# Nanobody edits against bacterial ribonuclease P protein

The target was the protein component of bacterial ribonuclease P: MPLPATNRLPLRKERDRLTREGKPFHTHHLTLVMAPTTSSIPRFSILLSKKTAKLAVDRNRIKRVTSAILAELLPSLPPADYLIIPKRSVLDTPHSDLLSDLASLLPKLK

The starting binder was a nanobody, numbered sequentially along its chain: QVQLVESGGGLVQAGGSLRLSCAASGFTPGILERGWYRQAPGKEREFVAAIEVLSGNTYYADSVKGRFTISRDNAKNTVYLQMNSLKPEDTAVYYCAVDMGTSGGGLDDYDYWGQGTQVTVSS

Predicted structure:
Amino acid sequence: MPLPATNRLPLRKERDRLTREGKPFHTHHLTLVMAPTTSSIPRFSILLSKKTAKLAVDRNRIKRVTSAILAELLPSLPPADYLIIPKRSVLDTPHSDLLSDLASLLPKLK
Amino acid sequence: QVQLVESGGGLVQAGGSLRLSCAASGFTPGILERGWYRQAPGKEREFVAAIEVLSGNTYYADSVKGRFTISRDNAKNTVYLQMNSLKPEDTAVYYCAVDMGTSGGGLDDYDYWGQGTQVTVSS
């Protein structure tokens, strides 16, 4: 399930601010960078390098899986700007484990 | 803009070690990735190592894995390449580079490059 367009973080516009103000949180399978927002809703961008996954099909799959996990947790996420940096291990990790992995950050995001 | 200054190159015997430095100056907010590339005479430039600024994740070419280590000192705005167990095949001009993420929101298209530092490994 893709994230709604209204929850899209425009990374080109916000990159400088995210590098200045963002706080990283690490899990086993990803890094979540959280920065304050004036938006009333959470916004997301997924940052993925060819160094993480060489094949475009693999990168697209990582983005889809990561977006699905984010969409499932969306009601529990406070309004903020989030940059998600997934690891290659997302490709071979069950959905329930990825969901639990990202959900482990929720107590820290306030 | 961003200015990059490499140092630490030189001549070393096979099996030896060198540490390269790359100091960044100028307007550095927005750097998403810092990396090292190398180019030997008559060859295409090749990837050596990179570090993602926000995640801290590191990446290495297979040819250097286990021998080279990329690291950073945020207070000095500097990245390092520790090169151990050097081989004659490592002889090249080493370039540092930064990626600001301007190409479609992805990494891998480096925006600024240093002038390069020569590493020569003798047998």

Nothing was tested in the laboratory, and all structures and effects on binding are model predictions.

## CDR1 and CDR3 near target R15

The first variant combined L32Q in CDR1 with L107W in CDR3 and ranked far lower than the starting design, which remained the reference. Binder L32 had packed against target R15, while binder L107 had no stable contact. The variant could not be placed reliably, and neither edit could be blamed alone.

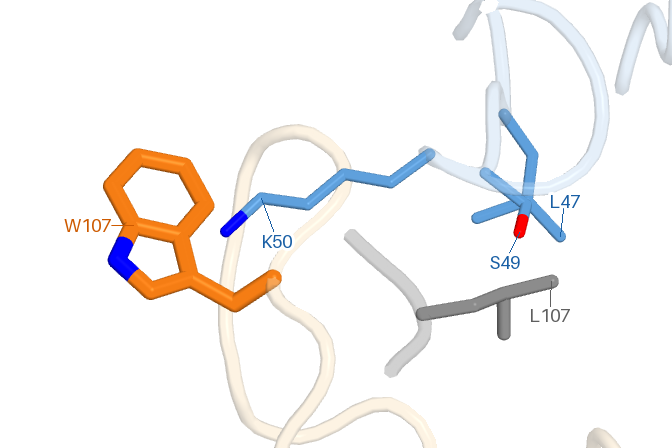
L107W beside target L47, S49 and K50, with the variant overlaid on the earlier pose (old side chain gray, new orange, target residues blue). Here and below, any dashes link polar atoms that lie close in one sampled model; some don't hold up in repeat predictions, and the text doesn't count them.

M100R, in CDR3, was predicted to improve binding greatly and was carried into the new reference. The methionine had made a backbone hydrogen bond to target R15, which the arginine only grazed. Instead, binder D99 and G105 gained backbone hydrogen bonds to R15, and D99 also formed a salt bridge with it. The benefit may therefore have come indirectly, through the arrangement of the loop.

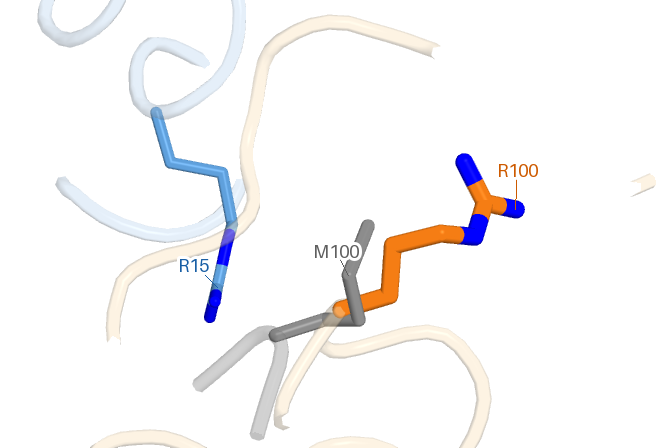
M100R with target R15.

## CDR2 and the target's 49–52 segment

Y59R, in CDR2, ranked far lower than the reference. The tyrosine had packed against target K51 and hydrogen-bonded to target T52, whereas the variant had no dependable pose. Replacing an aromatic ring with a positive charge beside a lysine plausibly traded packing for repulsion.

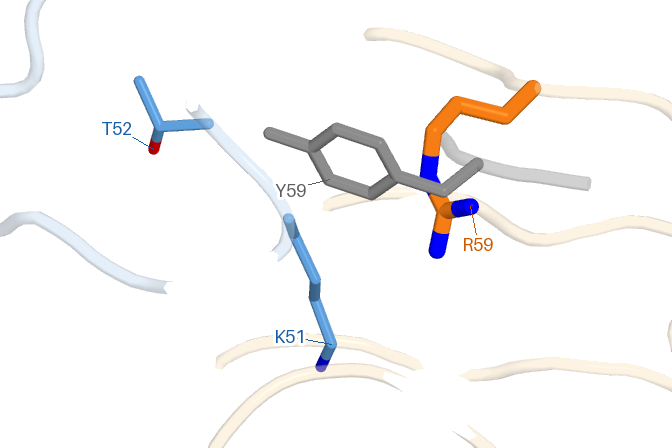
Y59R with target K51 and T52.

Together, the CDR2 edits L54Y and S55F were predicted to impair binding severely. Binder L54 had rested on target T19 and V33, and binder S55 on target T31 and I85. No convincing complex emerged, perhaps because the two rings needed more room than this patch offered.

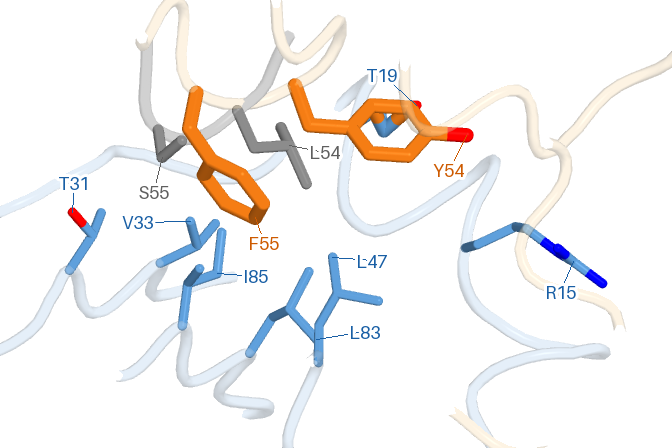
L54Y and S55F among target residues including T19, T31, V33 and I85.

The CDR3 edit D108W also ranked far lower. The aspartate had hydrogen-bonded to target S49 and the K50 backbone and formed a salt bridge with target K51. Tryptophan only packed against target L48 and S49, and the pose shifted, with binder D99 losing its bonds to target R15. A compact acid seemed much better suited to this lysine-bearing segment.

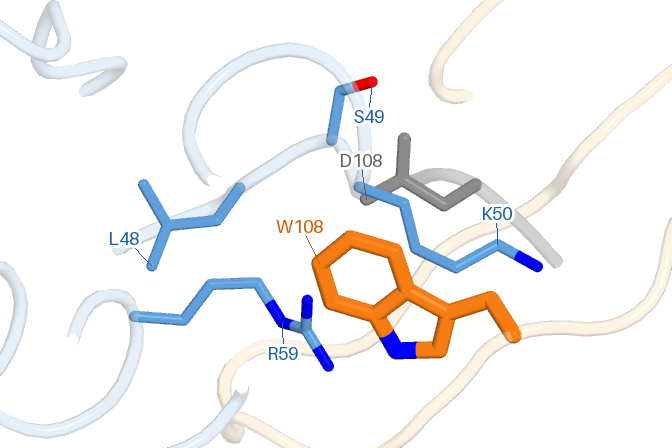
D108W with target L48, S49 and K50, the old binder overlaid on the new pose.

## Around the target's R15 helix

Pairing L32F in CDR1 with D99K in CDR3 was predicted to impair binding. The phenylalanine kept the leucine's packing on target R15 and L47 and also reached target L11. The lysine, however, lost the aspartate's bonds to R15 and merely brushed target S49. Charge reversal beside an arginine was a plausible cause, although it was not tested alone.

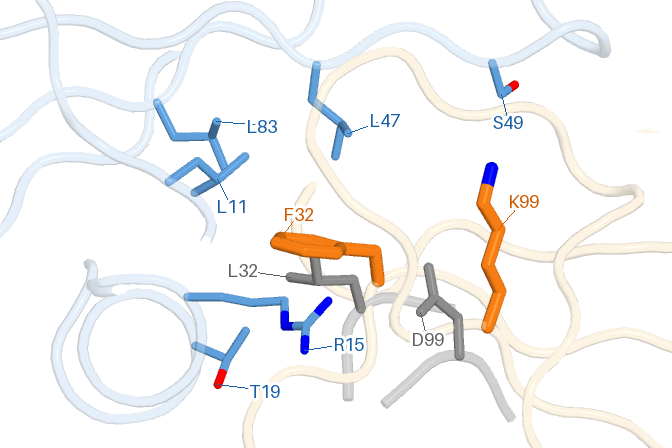
L32F and D99K with target residues including L11, R15, L47 and S49.

A variant with R100G and G104T, both in CDR3, ranked lower. Binder position 100 still only grazed target R15, and the threonine lost the glycine's faint contact with target R12. Backbone hydrogen bonds from binder D99 to target R15 and from binder G30 to target T19 disappeared, though G30 gained one to target D16. Moving a flexible glycine within the loop may have altered its shape.

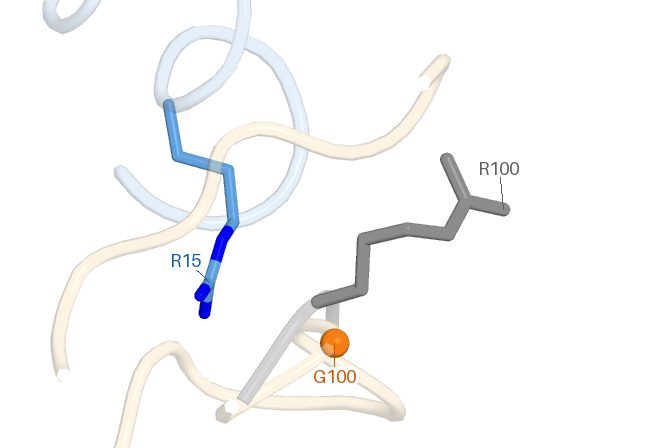
R100G with target R15.

L54I, a conservative CDR2 edit, was predicted to impair binding. The isoleucine kept the contact with target V33 but packed on target I85 in place of T19, while binder D99 and G105 lost their bonds to target R15. Since the two side chains are equal in size, the position of the branch probably mattered.

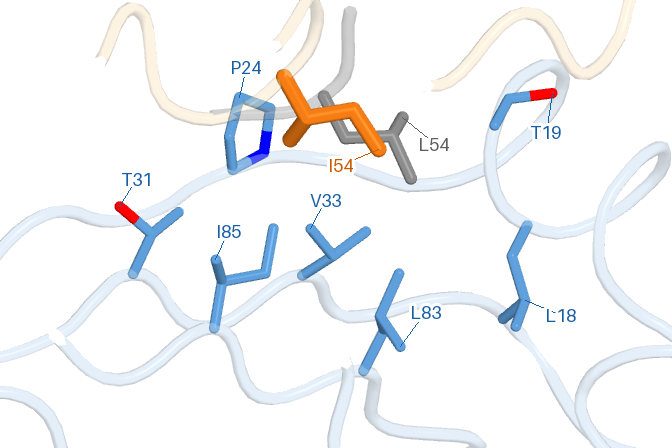
L54I among target residues including T19, V33 and I85.

With P29D in CDR1, the design ranked about level with the reference, which was retained. The aspartate packed on target D16, as the proline had, and added a salt bridge to target R20. Binder D99 lost its salt bridge to target R15, which may have offset the gain.

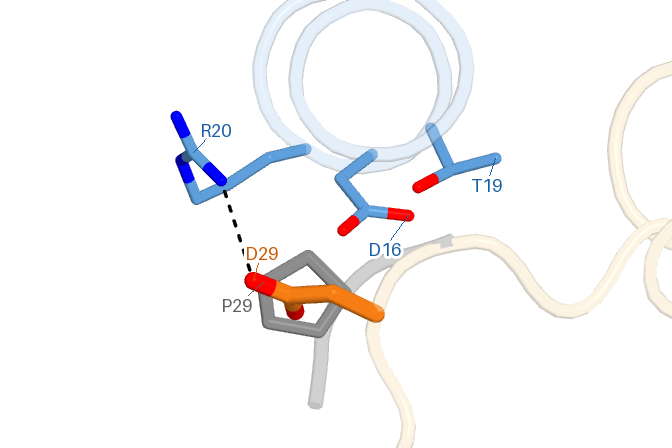
P29D with target D16, T19 and R20.

## CDR2 near target S49

E52Y, in CDR2, ranked lower. The glutamate had lain at the edge of contact with target S49 and I85; the tyrosine hydrogen-bonded to the first and packed on the second. However, binder Y59 lost its hydrogen bond to target T52, and binder D99 its bonds to target R15. The ring may have displaced its neighbours, and it also removed a negative charge facing a basic surface.

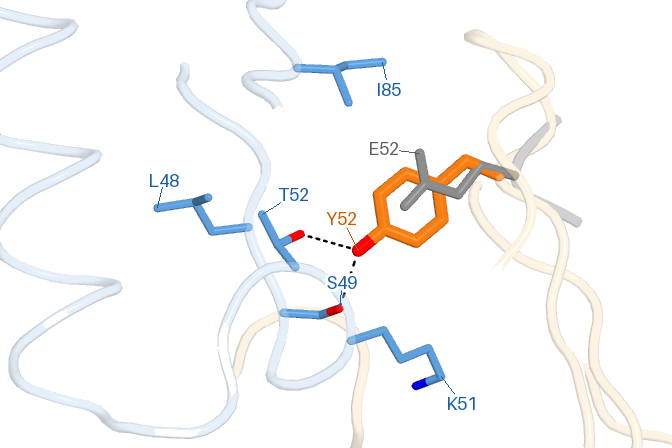
E52Y with target L48, S49, K51, T52 and I85.

## CDR3 along target R12 and R15

R100Q was predicted to impair binding sharply. The glutamine made a backbone hydrogen bond to target R15, as the original methionine had, while binder D99 and G105 lost their bonds to that residue. This looked like a reversal of M100R. The contacts did not fully explain the size of the drop, because P29D had lost the same bonds and ranked level.

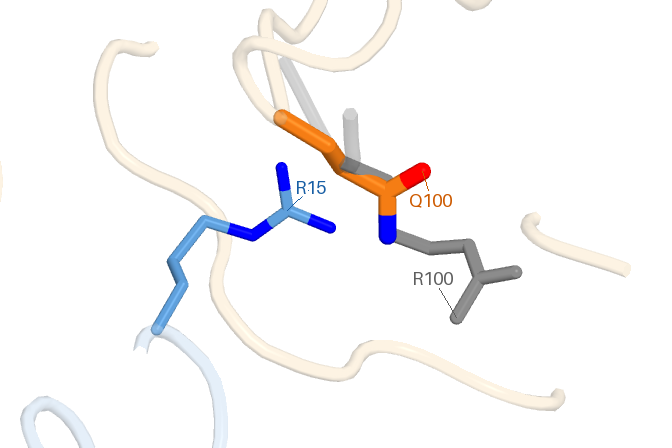
R100Q with target R15.

At the next CDR3 position, G101W ranked lower than the reference. The glycine had scarcely reached target R12 and R15, whereas the tryptophan packed on target L11, R15 and L47 and made a backbone hydrogen bond to R15. Binder G30 and D99 lost their own bonds to R15, suggesting that the large ring gained contact at their expense.

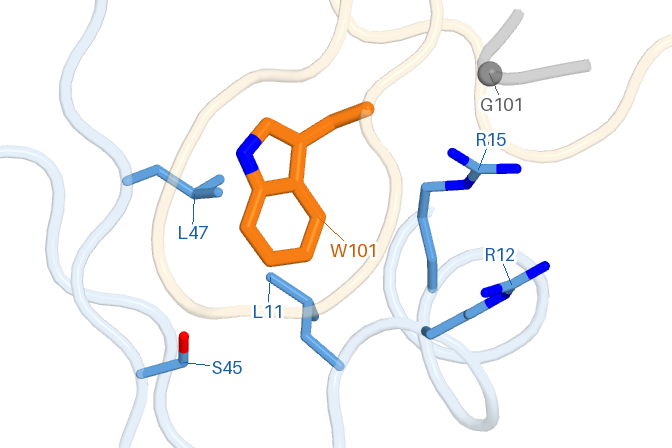
G101W with target residues including L11, R12, R15 and L47, the old binder overlaid on the new pose.

## CDR1 and CDR2 across the site

L32Y in CDR1 and N57K in CDR2 together ranked far lower. Binder L32 had packed on target R15 and L47, and binder N57 had only skimmed target I85. The variant's pose was too uncertain to interpret, so added bulk and added positive charge both remained possible causes.

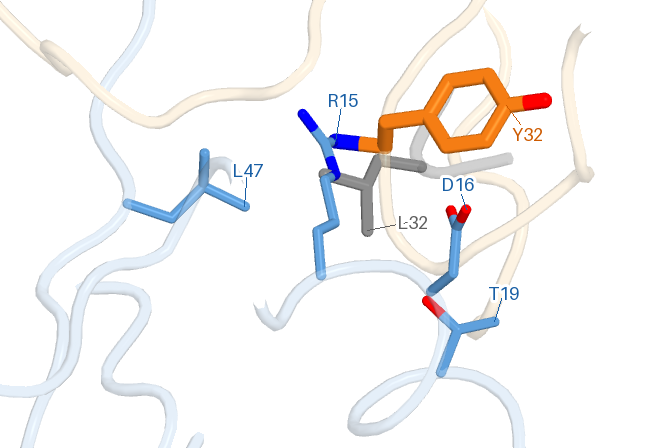
L32Y with target R15, D16, T19 and L47.

The CDR1 edit E33D was predicted to impair binding. The salt bridge to target K51 survived, but the pose shifted and binder G30 and D99 lost their bonds to target R15. Aspartate is one carbon shorter than glutamate, so the binder may have had to move to keep the charge pair.

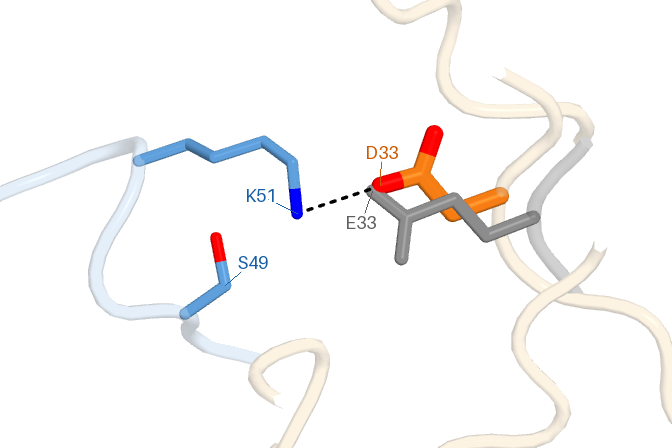
E33D with target S49 and K51.

Combining L32V in CDR1 with Y59W in CDR2 gave a variant that ranked lower. The valine preserved packing on target R15 and L47. The tryptophan packed on target K51 and S49 but lacked the tyrosine's hydrogen bond to target T52, and binder D99 and G105 again lost their bonds to R15. The missing hydroxyl may have contributed, though the edits were not separated.

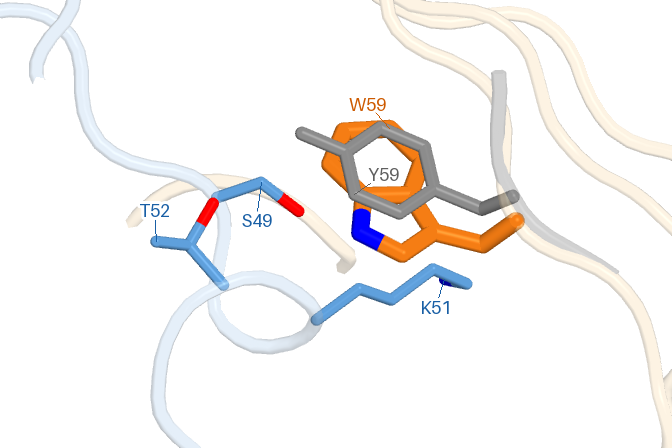
Y59W with target S49, K51 and T52.

## CDR1 and CDR3 near target R12 and D16

F27H in CDR1 with G101L in CDR3 was predicted to improve binding, and this variant became the reference. The phenylalanine had made no lasting contact, but the histidine packed against and hydrogen-bonded to target D16. The leucine packed on target L11 and R12, and both it and binder G105 made backbone hydrogen bonds to R12. These gains apparently outweighed the loss of binder L32's packing and binder G30's bond to target R15. A polar ring suits an aspartate, and leucine may fit where tryptophan was too large, but neither edit could be credited alone.

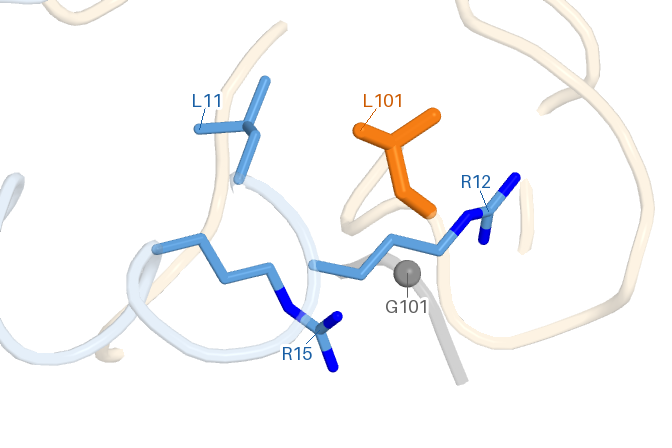
G101L with target L11, R12 and R15.

H27K and G30K, both in CDR1, ranked far lower than this new reference. Binder H27 had engaged target D16, and the G30 backbone had hydrogen-bonded to target T19. No reliable pose was found. Two more positive charges near an arginine-rich helix, or a side chain where glycine had lain close to the target, could have been responsible.

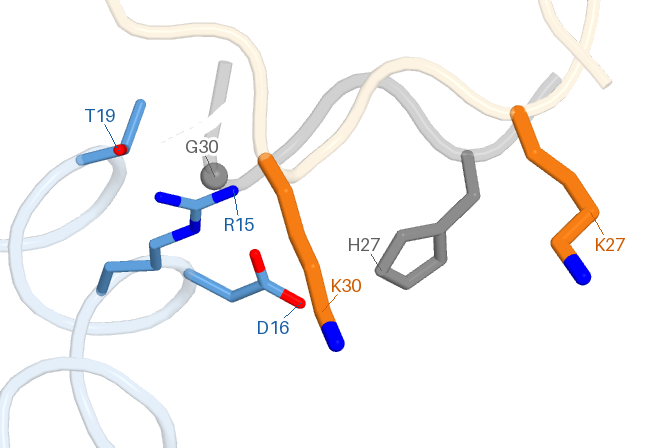
H27K and G30K with target R15, D16 and T19.

## The final complex

The best design carried F27H, M100R and G101L. It ranked far higher than the starting design, and its interface was predicted with confidence.

Final sequence: QVQLVESGGGLVQAGGSLRLSCAASGHTPGILERGWYRQAPGKEREFVAAIEVLSGNTYYADSVKGRFTISRDNAKNTVYLQMNSLKPEDTAVYYCAVDRLTSGGGLDDYDYWGQGTQVTVSS

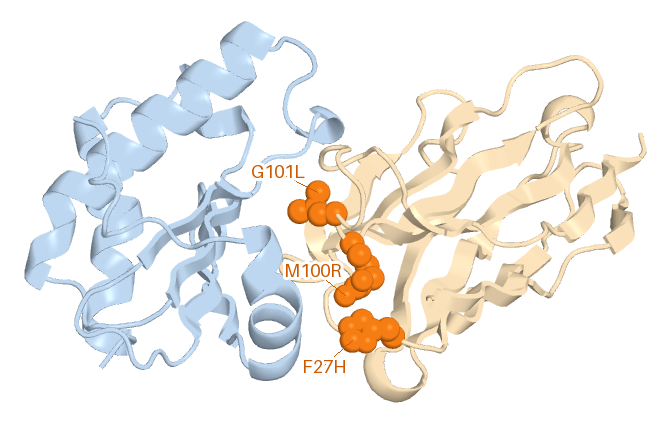
The whole final complex, with the target pale blue, the binder pale orange and side chains that differ from the start as orange spheres.

## What the target wants from a binder

Around target S49 to T52, the predictions favored acidic and aromatic partners. Binder E33 and D108 formed salt bridges with target K51, binder F47, A50 and Y59 packed against it, and binder Y110 hydrogen-bonded to it. Glutamate was preferred to aspartate at binder position 33, and tyrosine, which also reached target T52, was preferred at 59.

Along the target's R12 to T19 helix, they favored backbone hydrogen bonds from binder G30 and CDR3, with histidine at 27 and leucine at 101 as a pair. Arginine was the best residue tried at 100, where it finally formed a salt bridge with target D16 despite lying near target R15. Against target T31, V33 and I85, they favored keeping binder L54 and S55.

The predictions argued against adding large aromatic side chains at binder positions 52, 101 and 108, or at 54 and 55 together. Apart from M100R, every variant that introduced lysine or arginine ranked lower, though most carried a second edit. New local contacts were a poor guide by themselves, as they often came with losses elsewhere in the interface.